Mutating an antibody Fv against a Pseudomonadota toxin

Target toxin: MTAIELTKEAERDLIDIFLFGVEHFGVAQAERYSAALMAKIESAAANPSFGADYEFVRSGLRRYEATSHAIYYRPTEEGILVLRILHGRMDPACHLI

Starting Fv, numbered sequentially along each chain: VH: EVQLVESGGGLVQPKGSLKLSCATSGFTFSSYDMHWVRQAPGKDLEWVARILTKSNGYATYYAASVKDRITISRDDSQSMLYLEMNSLRSEDTAMYYCVRIELNFFASGFEFWGQGTTLTVSS VL: EIQMTQTTSSLSASLGDRVTISCRASQDISGFLNWYQQQPDGAVKLLIYYASKLQSGVPSRFSGSGSGTDYSLTITNLEQEDIATYFCQQTDDAPYTFGGGTKLEIK

The two are predicted to dock like this:
Amino acid sequence: MTAIELTKEAERDLIDIFLFGVEHFGVAQAERYSAALMAKIESAAANPSFGADYEFVRSGLRRYEATSHAIYYRPTEEGILVLRILHGRMDPACHLI
Amino acid sequence: EVQLVESGGGLVQPKGSLKLSCATSGFTFSSYDMHWVRQAPGKDLEWVARILTKSNGYATYYAASVKDRITISRDDSQSMLYLEMNSLRSEDTAMYYCVRIELNFFASGFEFWGQGTTLTVSS
Amino acid sequence: EIQMTQTTSSLSASLGDRVTISCRASQDISGFLNWYQQQPDGAVKLLIYYASKLQSGVPSRFSGSGSGTDYSLTITNLEQEDIATYFCQQTDDAPYTFGGGTKLEIK
Repeated sequence: MTAIELTKEAERDLIDIFLFGVEHFGVAQAERYSAALMAKIESAAANPSFGADYEFVRSGLRRYEATSHAIYYRPTEEGILVLRILHGRMDPACHLI
Repeated sequence: EVQLVESGGGLVQPKGSLKLSCATSGFTFSSYDMHWVRQAPGKDLEWVARILTKSNGYATYYAASVKDRITISRDDSQSMLYLEMNSLRSEDTAMYYCVRIELNFFASGFEFWGQGTTLTVSS
Repeated sequence: EIQMTQTTSSLSASLGDRVTISCRASQDISGFLNWYQQQPDGAVKLLIYYASKLQSGVPSRFSGSGSGTDYSLTITNLEQEDIATYFCQQTDDAPYTFGGGTKLEIK
């Protein structure tokens, strides 16, 4: 069983994405998008090497593209730690602490 | 006004090489991922390659059909996108489109397409 | 990679008609499906993104629907300018593959 851990910032990112989606696209589409994001997170957890190496931004960082967003994570012994979930046009260096 | 203008197409011999260019204007080029899409005569549209922005390390991605023969690149200072093609084959004969993707909140669309430039590989 | 199938390669209809063009994905693409119009001269225009969202500047007589693996584009009140080839495209997973196209002719 793979482990998926999220930082407080990543949990906030998911909430913000969902709320924006409800406001602009309605509950049904926001729920479908959130489910698609979670499926991509699960894929990254099952195969942590699938994400691109983002060492140039931060040591140990990987990026998995998930439709219009990108999942920034570190592999862990049992899965992944998701650091942030940012829109694909956002500069990761500006938004990772 | 967003403009994408492809050039550099023409007639080439098999196993030859060609470099296509796309001159862009009307937007901040360095802020966008850029793509090439092609269409052989009477055939489907085929996504060929993409290149990401500087903030994403200029990462490149290619369709399996063009692996190792095609290189996408960009010059942000000149707002230019390029596609260098080597070891050309008859199946590379196509109209080549420069495309800017629009990445809205939940989805992406290939919103702006150039008019295309034609590459013909002679027999 | 995800295969996109448009089983109808050409379609004839009369001015003012309603037509529906179908597109099927080889796997669930969660609504990440676009529709494009390609004019006879080769010019390509985005019509619909995210299965059902109308692109800015596209007439409301175009609409998209579907989920999972099955999607459709509907055109009502067909006009002469609608003579074109229509392509679907999935954007769920790279490579972003296109359907084979459906050529629409006005009889």

Nothing was measured experimentally; all structures and binding effects are computational predictions.

Variant 1. VH Leu103→Ile + VL Ser52→Asp. VH Leu103, in CDR-H3, lay against target Ser68, His87, Gly88 and Arg89, with a backbone hydrogen bond to His87; VL Ser52 grazed target Gln29. Predicted binding was flat against the starting design, which remained the incumbent. The isoleucine kept only its Ser68 and His87 packing, and the aspartate brushed target Arg32. New packing by VH Phe105 and Phe106 may have offset the losses.

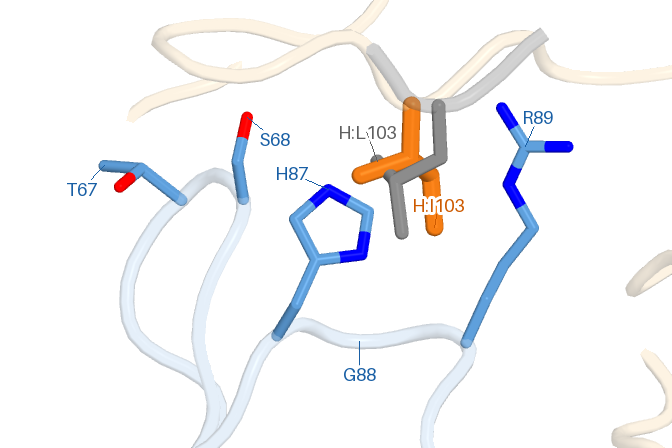
VH Leu103→Ile (old side chain gray, new orange) beside target Ser68, His87, Gly88 and Arg89 (blue). The close-ups each come from a single predicted structure, whose polar contacts are dashed; only those that persist from model to model count as bonds in the text.

Variant 2. VH Arg50→Phe. This CDR-H2 arginine formed a salt bridge with target Glu65. The computed effect was an impairment. No reliable pose emerged, plausibly because a neutral ring cannot pair with the carboxylate.

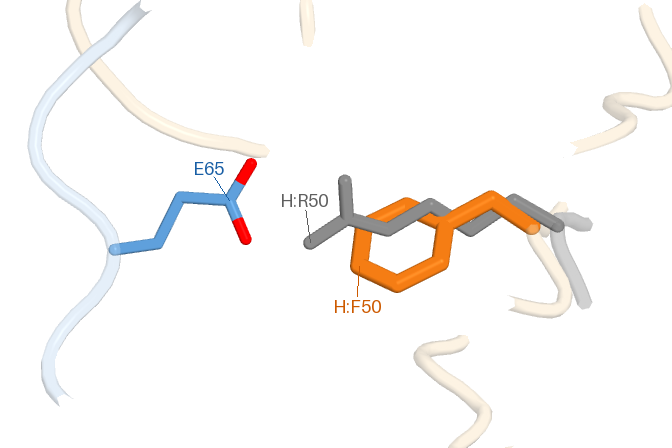
VH Arg50→Phe with target Glu65.

Variant 3. VH Phe106→Pro + VL Lys53→Asn. VH Phe106 packed against target Gly21, Phe25, Ala30 and Tyr33, its backbone bonding to Ser68; VL Lys53 touched target Phe25 and hydrogen-bonded to Gln29. Compared with the incumbent, predicted affinity was essentially unchanged. Both hydrogen bonds survived, but the proline packed only against Phe25 and Tyr33. VH Phe105 spread onto target Gly21, Phe25 and Tyr33, perhaps compensating.

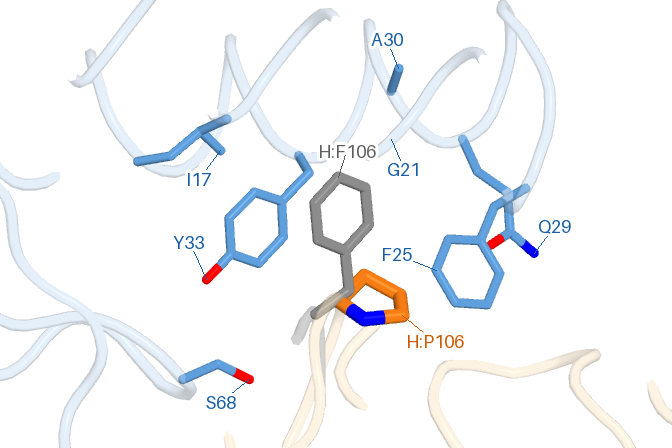
VH Phe106→Pro with target Gly21, Phe25, Ala30 and Tyr33.

Variant 4. VH Ala107→Gly. The alanine's backbone hydrogen-bonded to target Ser68. This variant was predicted to be the stronger binder and became the incumbent. Glycine kept the bond, VL Tyr50 gained packing against target Tyr33, and VL Asp93 lost its salt bridge to target Lys40. Removing the methyl group may have let CDR-H3 settle more comfortably.

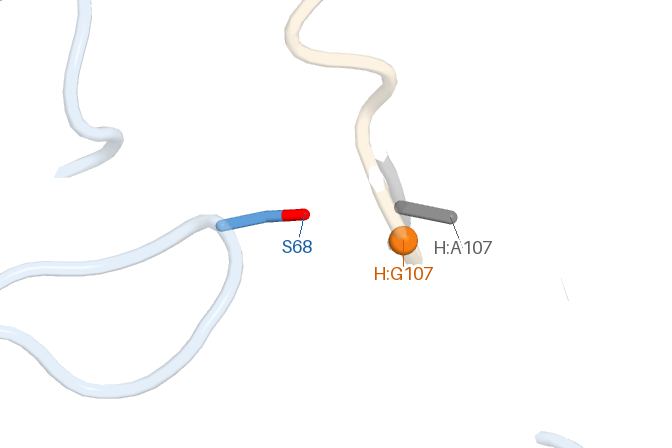
VH Ala107→Gly with target Ser68.

Variant 5. VH Phe105→His + VL Tyr96→Val. VH Phe105 rested on target Ile17, Phe20 and His69, while VL Tyr96 just reached target Glu65. The pair hurt predicted binding badly. The histidine lost Ile17, the valine made no lasting contact, and the salt bridge from VL Asp92 to target Lys40 disappeared. A polar ring probably suited this hydrophobic patch poorly, though the valine may share the blame.

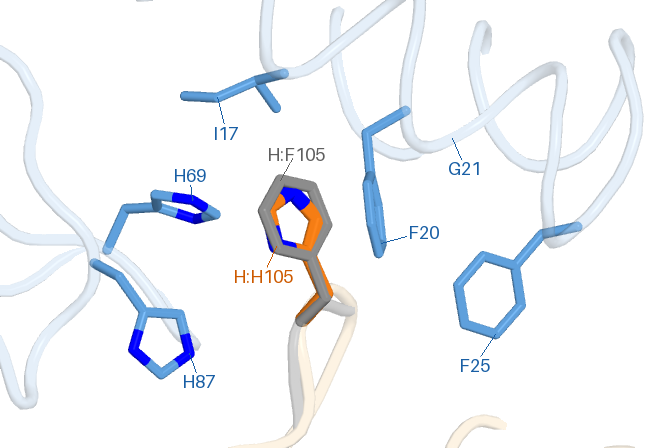
VH Phe105→His with target Ile17, Phe20 and His69.

Variant 6. VH Tyr32→Arg. This CDR-H1 tyrosine lay against target Arg89. Modelled binding stayed level with the incumbent's. The new arginine put like charges close together, so the contacts did not explain the tolerance.

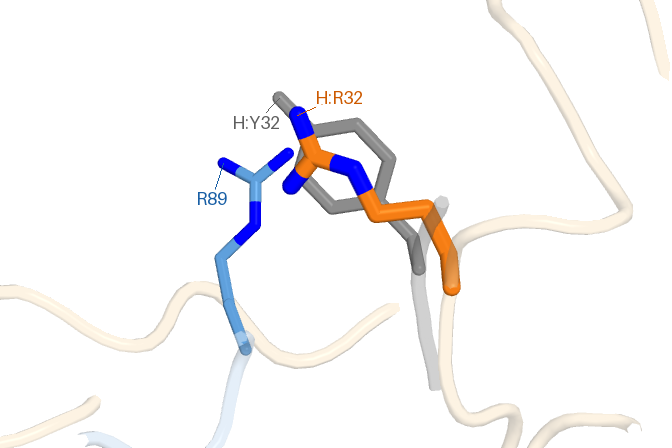
VH Tyr32→Arg with target Arg89.

Variant 7. VH Leu103→Asn + VH Phe105→Met + VH Phe106→Ala + VH Gly107→Lys. In the incumbent, the leucine met target His87 through Arg89, the phenylalanines covered the patch around target Ile17, Phe20, Phe25 and Tyr33, and the glycine bonded to target Ser68. The prediction was a severe impairment, and no pose could be trusted. Stripping hydrophobic bulk while adding a long charged side chain probably disrupted the loop's fit.

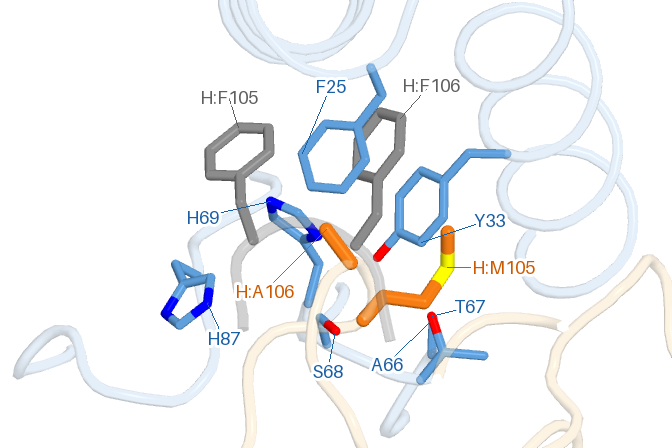
VH Phe105→Met + VH Phe106→Ala, laid onto the earlier design's pose, with target Phe25, Tyr33, His69 and His87.

Variant 8. VH Ser31→Trp + VH Gly57→Val + VL Tyr50→Met + VL Asp93→Glu. VL Tyr50 packed against target Gln29 and Tyr33; the serine, glycine and aspartate skimmed target Arg89, Phe56 and Lys40, respectively. Predicted affinity fell far below the incumbent's. The pose was uncertain, leaving lost aromatic packing and crowding at the rim as possible causes.

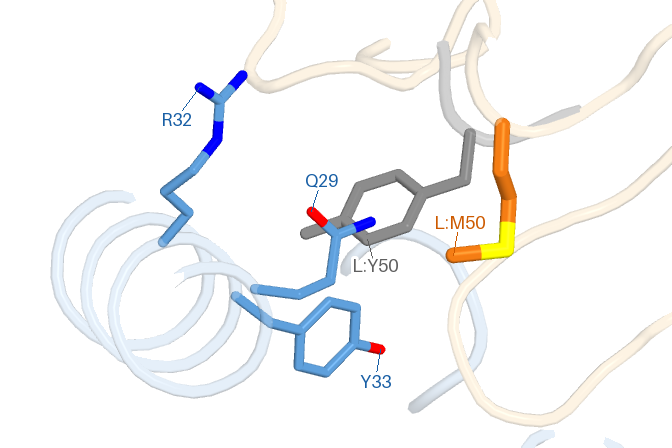
VL Tyr50→Met with target Gln29, Arg32 and Tyr33.

Variant 9. VH Arg50→Gly + VH Gly107→Glu. The arginine paired with target Glu65, and the glycine's backbone with target Ser68. Versus the incumbent, this was computed to be a much weaker binder. As in variant 2, removing the arginine coincided with an unreliable pose; the glutamate may also have crowded Ser68.

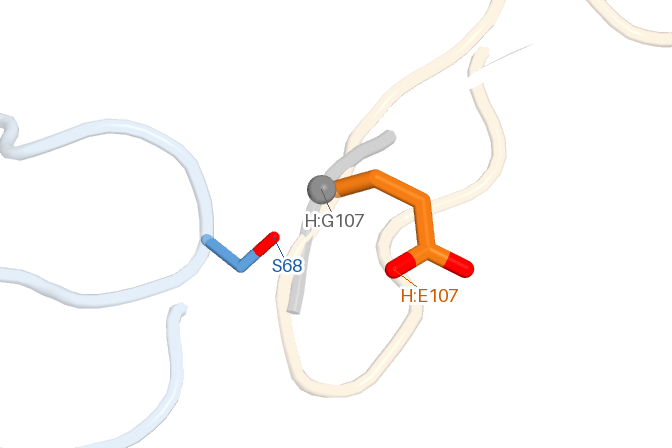
VH Gly107→Glu with target Ser68.

Variant 10. VH Glu102→Trp + VH Gly107→Ser. VH Glu102 formed a salt bridge with target Arg89, and VH Gly107 bonded to target Ser68. Together the mutations hurt predicted binding greatly. The tryptophan found no stable partner, while the serine kept the backbone bond. VL Tyr50 lost target Tyr33 and VL Asp93 regained target Lys40, reversing the shift seen in variant 4. Either the missing charge pair or the restored side chain at VH 107 could have been responsible.

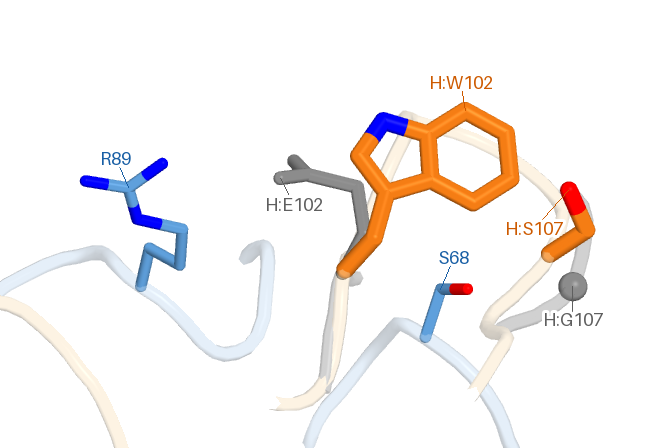
VH Glu102→Trp + VH Gly107→Ser with target Ser68 and Arg89.

Variant 11. VH Phe106→Tyr + VL Ser30→Thr + VL Tyr50→His + VL Tyr96→Lys. VH Phe106 spanned target Ile17, Gly21, Phe25, Ala30 and Tyr33, and VL Tyr50 met target Gln29 and Tyr33. VL Ser30 and Tyr96 lightly touched target Ala36 and Glu65, respectively. Predicted binding dropped sharply against the incumbent. No dependable pose showed why, although variant 8 had also given up VL Tyr50.

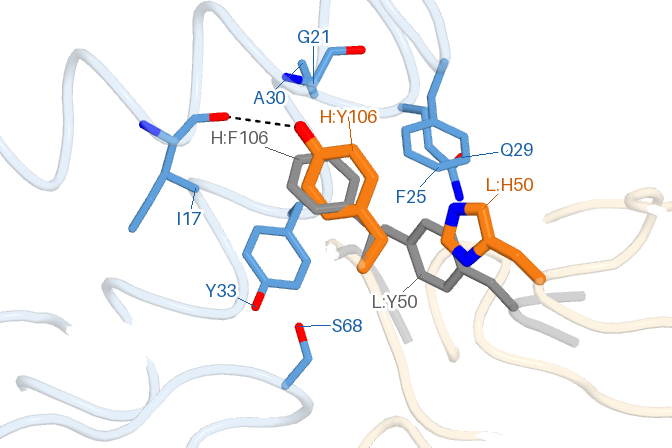
VH Phe106→Tyr + VL Tyr50→His with target Phe25, Gln29, Ala30 and Tyr33.

Variant 12. VL Tyr96→Gln. This CDR-L3 tyrosine made only glancing contact with target Glu65. The computed effect was a wash. The glutamine held no lasting contact, and VH Tyr32 gained a hydrogen bond to target Arg89. The ring seemed dispensable, pointing tentatively to VH Phe105→His as the trouble in variant 5.

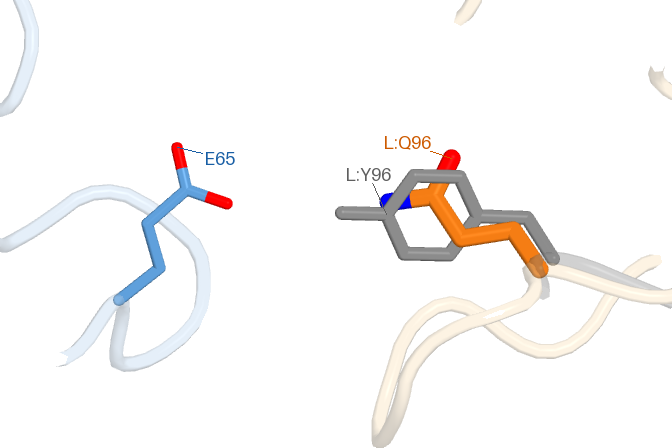
VL Tyr96→Gln with target Glu65.

Variant 13. VH Phe106→Tyr + VH Ser108→Asn + VH Gly109→Pro + VL Lys53→Asn. VH Phe106 filled the patch between target Ile17 and Tyr33, VH Ser108 grazed target Ser68, VH Gly109 had no regular partner, and VL Lys53 leaned on target Phe25. Modelled affinity about matched the incumbent's. The tyrosine traded Ile17 and Gly21 for Gln29. VH Asn108 hydrogen-bonded to target Thr67 and Ser68, and VL Asn53 to Gln29, but VH Asn104 lost its backbone bonds to target Ser68 and His87. Gains and losses may have cancelled.

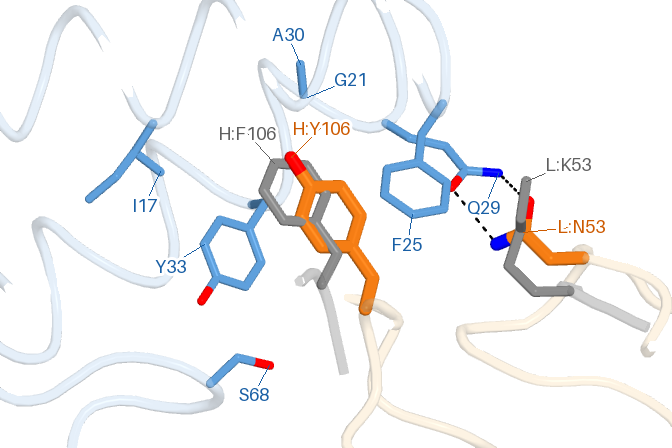
VH Phe106→Tyr + VL Lys53→Asn with target Phe25, Gln29, Ala30 and Tyr33.

Variant 14. VH Ser55→Asn + VH Gly57→Trp. In CDR-H2, the serine touched target Asp91 and the glycine barely reached target Phe56. This variant was predicted to bind more weakly than the incumbent. The asparagine kept Asp91 and the tryptophan packed against target Tyr54, Phe56, Val57 and Pro92, yet VL Tyr50 lost target Tyr33. The added bulk may have shifted the Fv or strained the loop.

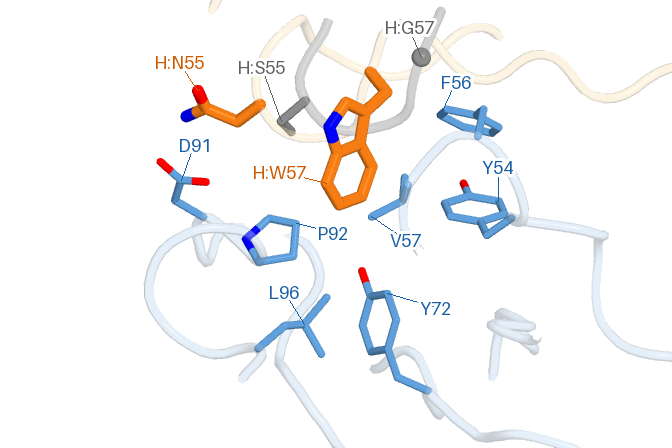
VH Ser55→Asn + VH Gly57→Trp with target Tyr54, Phe56, Val57, Asp91 and Pro92.

Variant 15. VH Phe106→Tyr + VL Tyr96→Phe. VH Phe106 sat among target Ile17, Gly21, Phe25, Ala30 and Tyr33; VL Tyr96 brushed target Glu65. The pair helped predicted binding, and this variant became the incumbent. The new tyrosine kept most of the packing and hydrogen-bonded to the Ile17 backbone, while VL Phe96 made no persistent contact. That bond may have contributed, but neither mutation was tried alone.

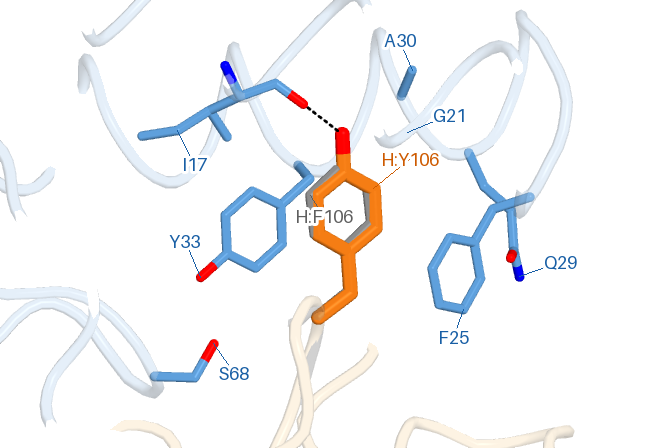
VH Phe106→Tyr with target Ile17, Gly21, Phe25, Ala30 and Tyr33.

Variant 16. VH Ser55→Ala + VH Ser108→Pro + VL Ser52→Asp + VL Lys53→Ile. VH Ser55 touched target Asp91, VH Ser108 had no stable partner, VL Ser52 grazed target Gln29, and VL Lys53 met target Phe25 and Gln29. Predicted binding rose, making this the new incumbent. The alanine kept Asp91, and the proline skimmed target Thr67 and Ser68. The aspartate hydrogen-bonded to Gln29 and formed a salt bridge with target Arg32, while the isoleucine packed against Phe25 and Gln29. VH Tyr106 lost its bond to target Ile17. CDR-L2 may have matched the target helix better, though the aspartate had formed no such bridge in variant 1 and no mutation was isolated.

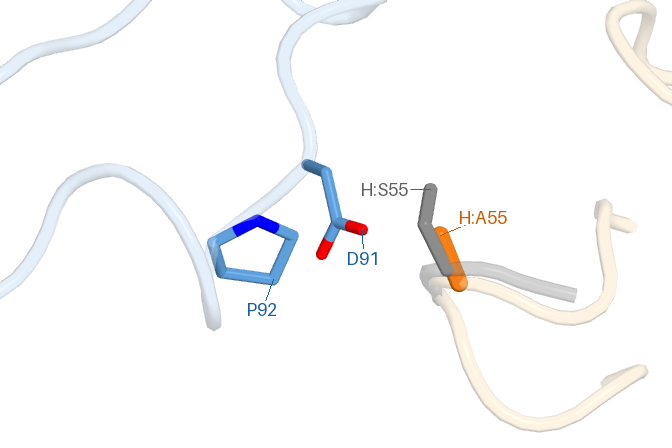
VH Ser55→Ala with target Asp91 and Pro92.

Variant 16 was the best overall, with a confidently modelled interface and far better predicted binding than the start. It carried VH Ser55→Ala + Phe106→Tyr + Ala107→Gly + Ser108→Pro and VL Ser52→Asp + Lys53→Ile + Tyr96→Phe.

Final Fv: VH: EVQLVESGGGLVQPKGSLKLSCATSGFTFSSYDMHWVRQAPGKDLEWVARILTKANGYATYYAASVKDRITISRDDSQSMLYLEMNSLRSEDTAMYYCVRIELNFYGPGFEFWGQGTTLTVSS VL: EIQMTQTTSSLSASLGDRVTISCRASQDISGFLNWYQQQPDGAVKLLIYYADILQSGVPSRFSGSGSGTDYSLTITNLEQEDIATYFCQQTDDAPFTFGGGTKLEIK

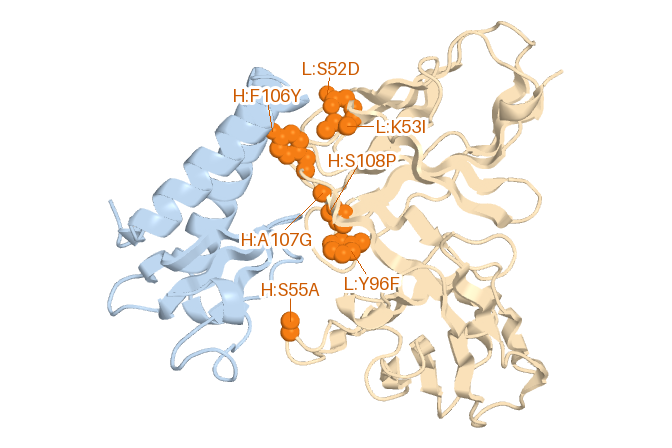
The final complex, with the target pale blue, the binder pale orange and side chains differing from the start as orange spheres.

For this target, the predictions favored an interface centered on CDR-H3: phenylalanine at VH 105 and tyrosine at VH 106 over target Ile17, Phe20, Phe25 and Tyr33, and an aliphatic residue at VH 103 beside target His87. Glycine was preferred at VH 107, where the backbone bonded to target Ser68. Around this core, they favored VL Tyr50 against target Tyr33 and complementary charges: VH Arg50 for target Glu65, VL Asp92 for target Lys40 and, less certainly, VL Asp52 for target Arg32, with isoleucine next to it at VL 53. VH 32 and VL 96 tolerated some substitutions. The clearest changes to avoid were removing VH Arg50 and adding a side chain at VH 107. On evidence from combined mutations only, the predictions also disfavored histidine at VH 105, bulk at VH 57, and replacing VH Glu102 or VL Tyr50.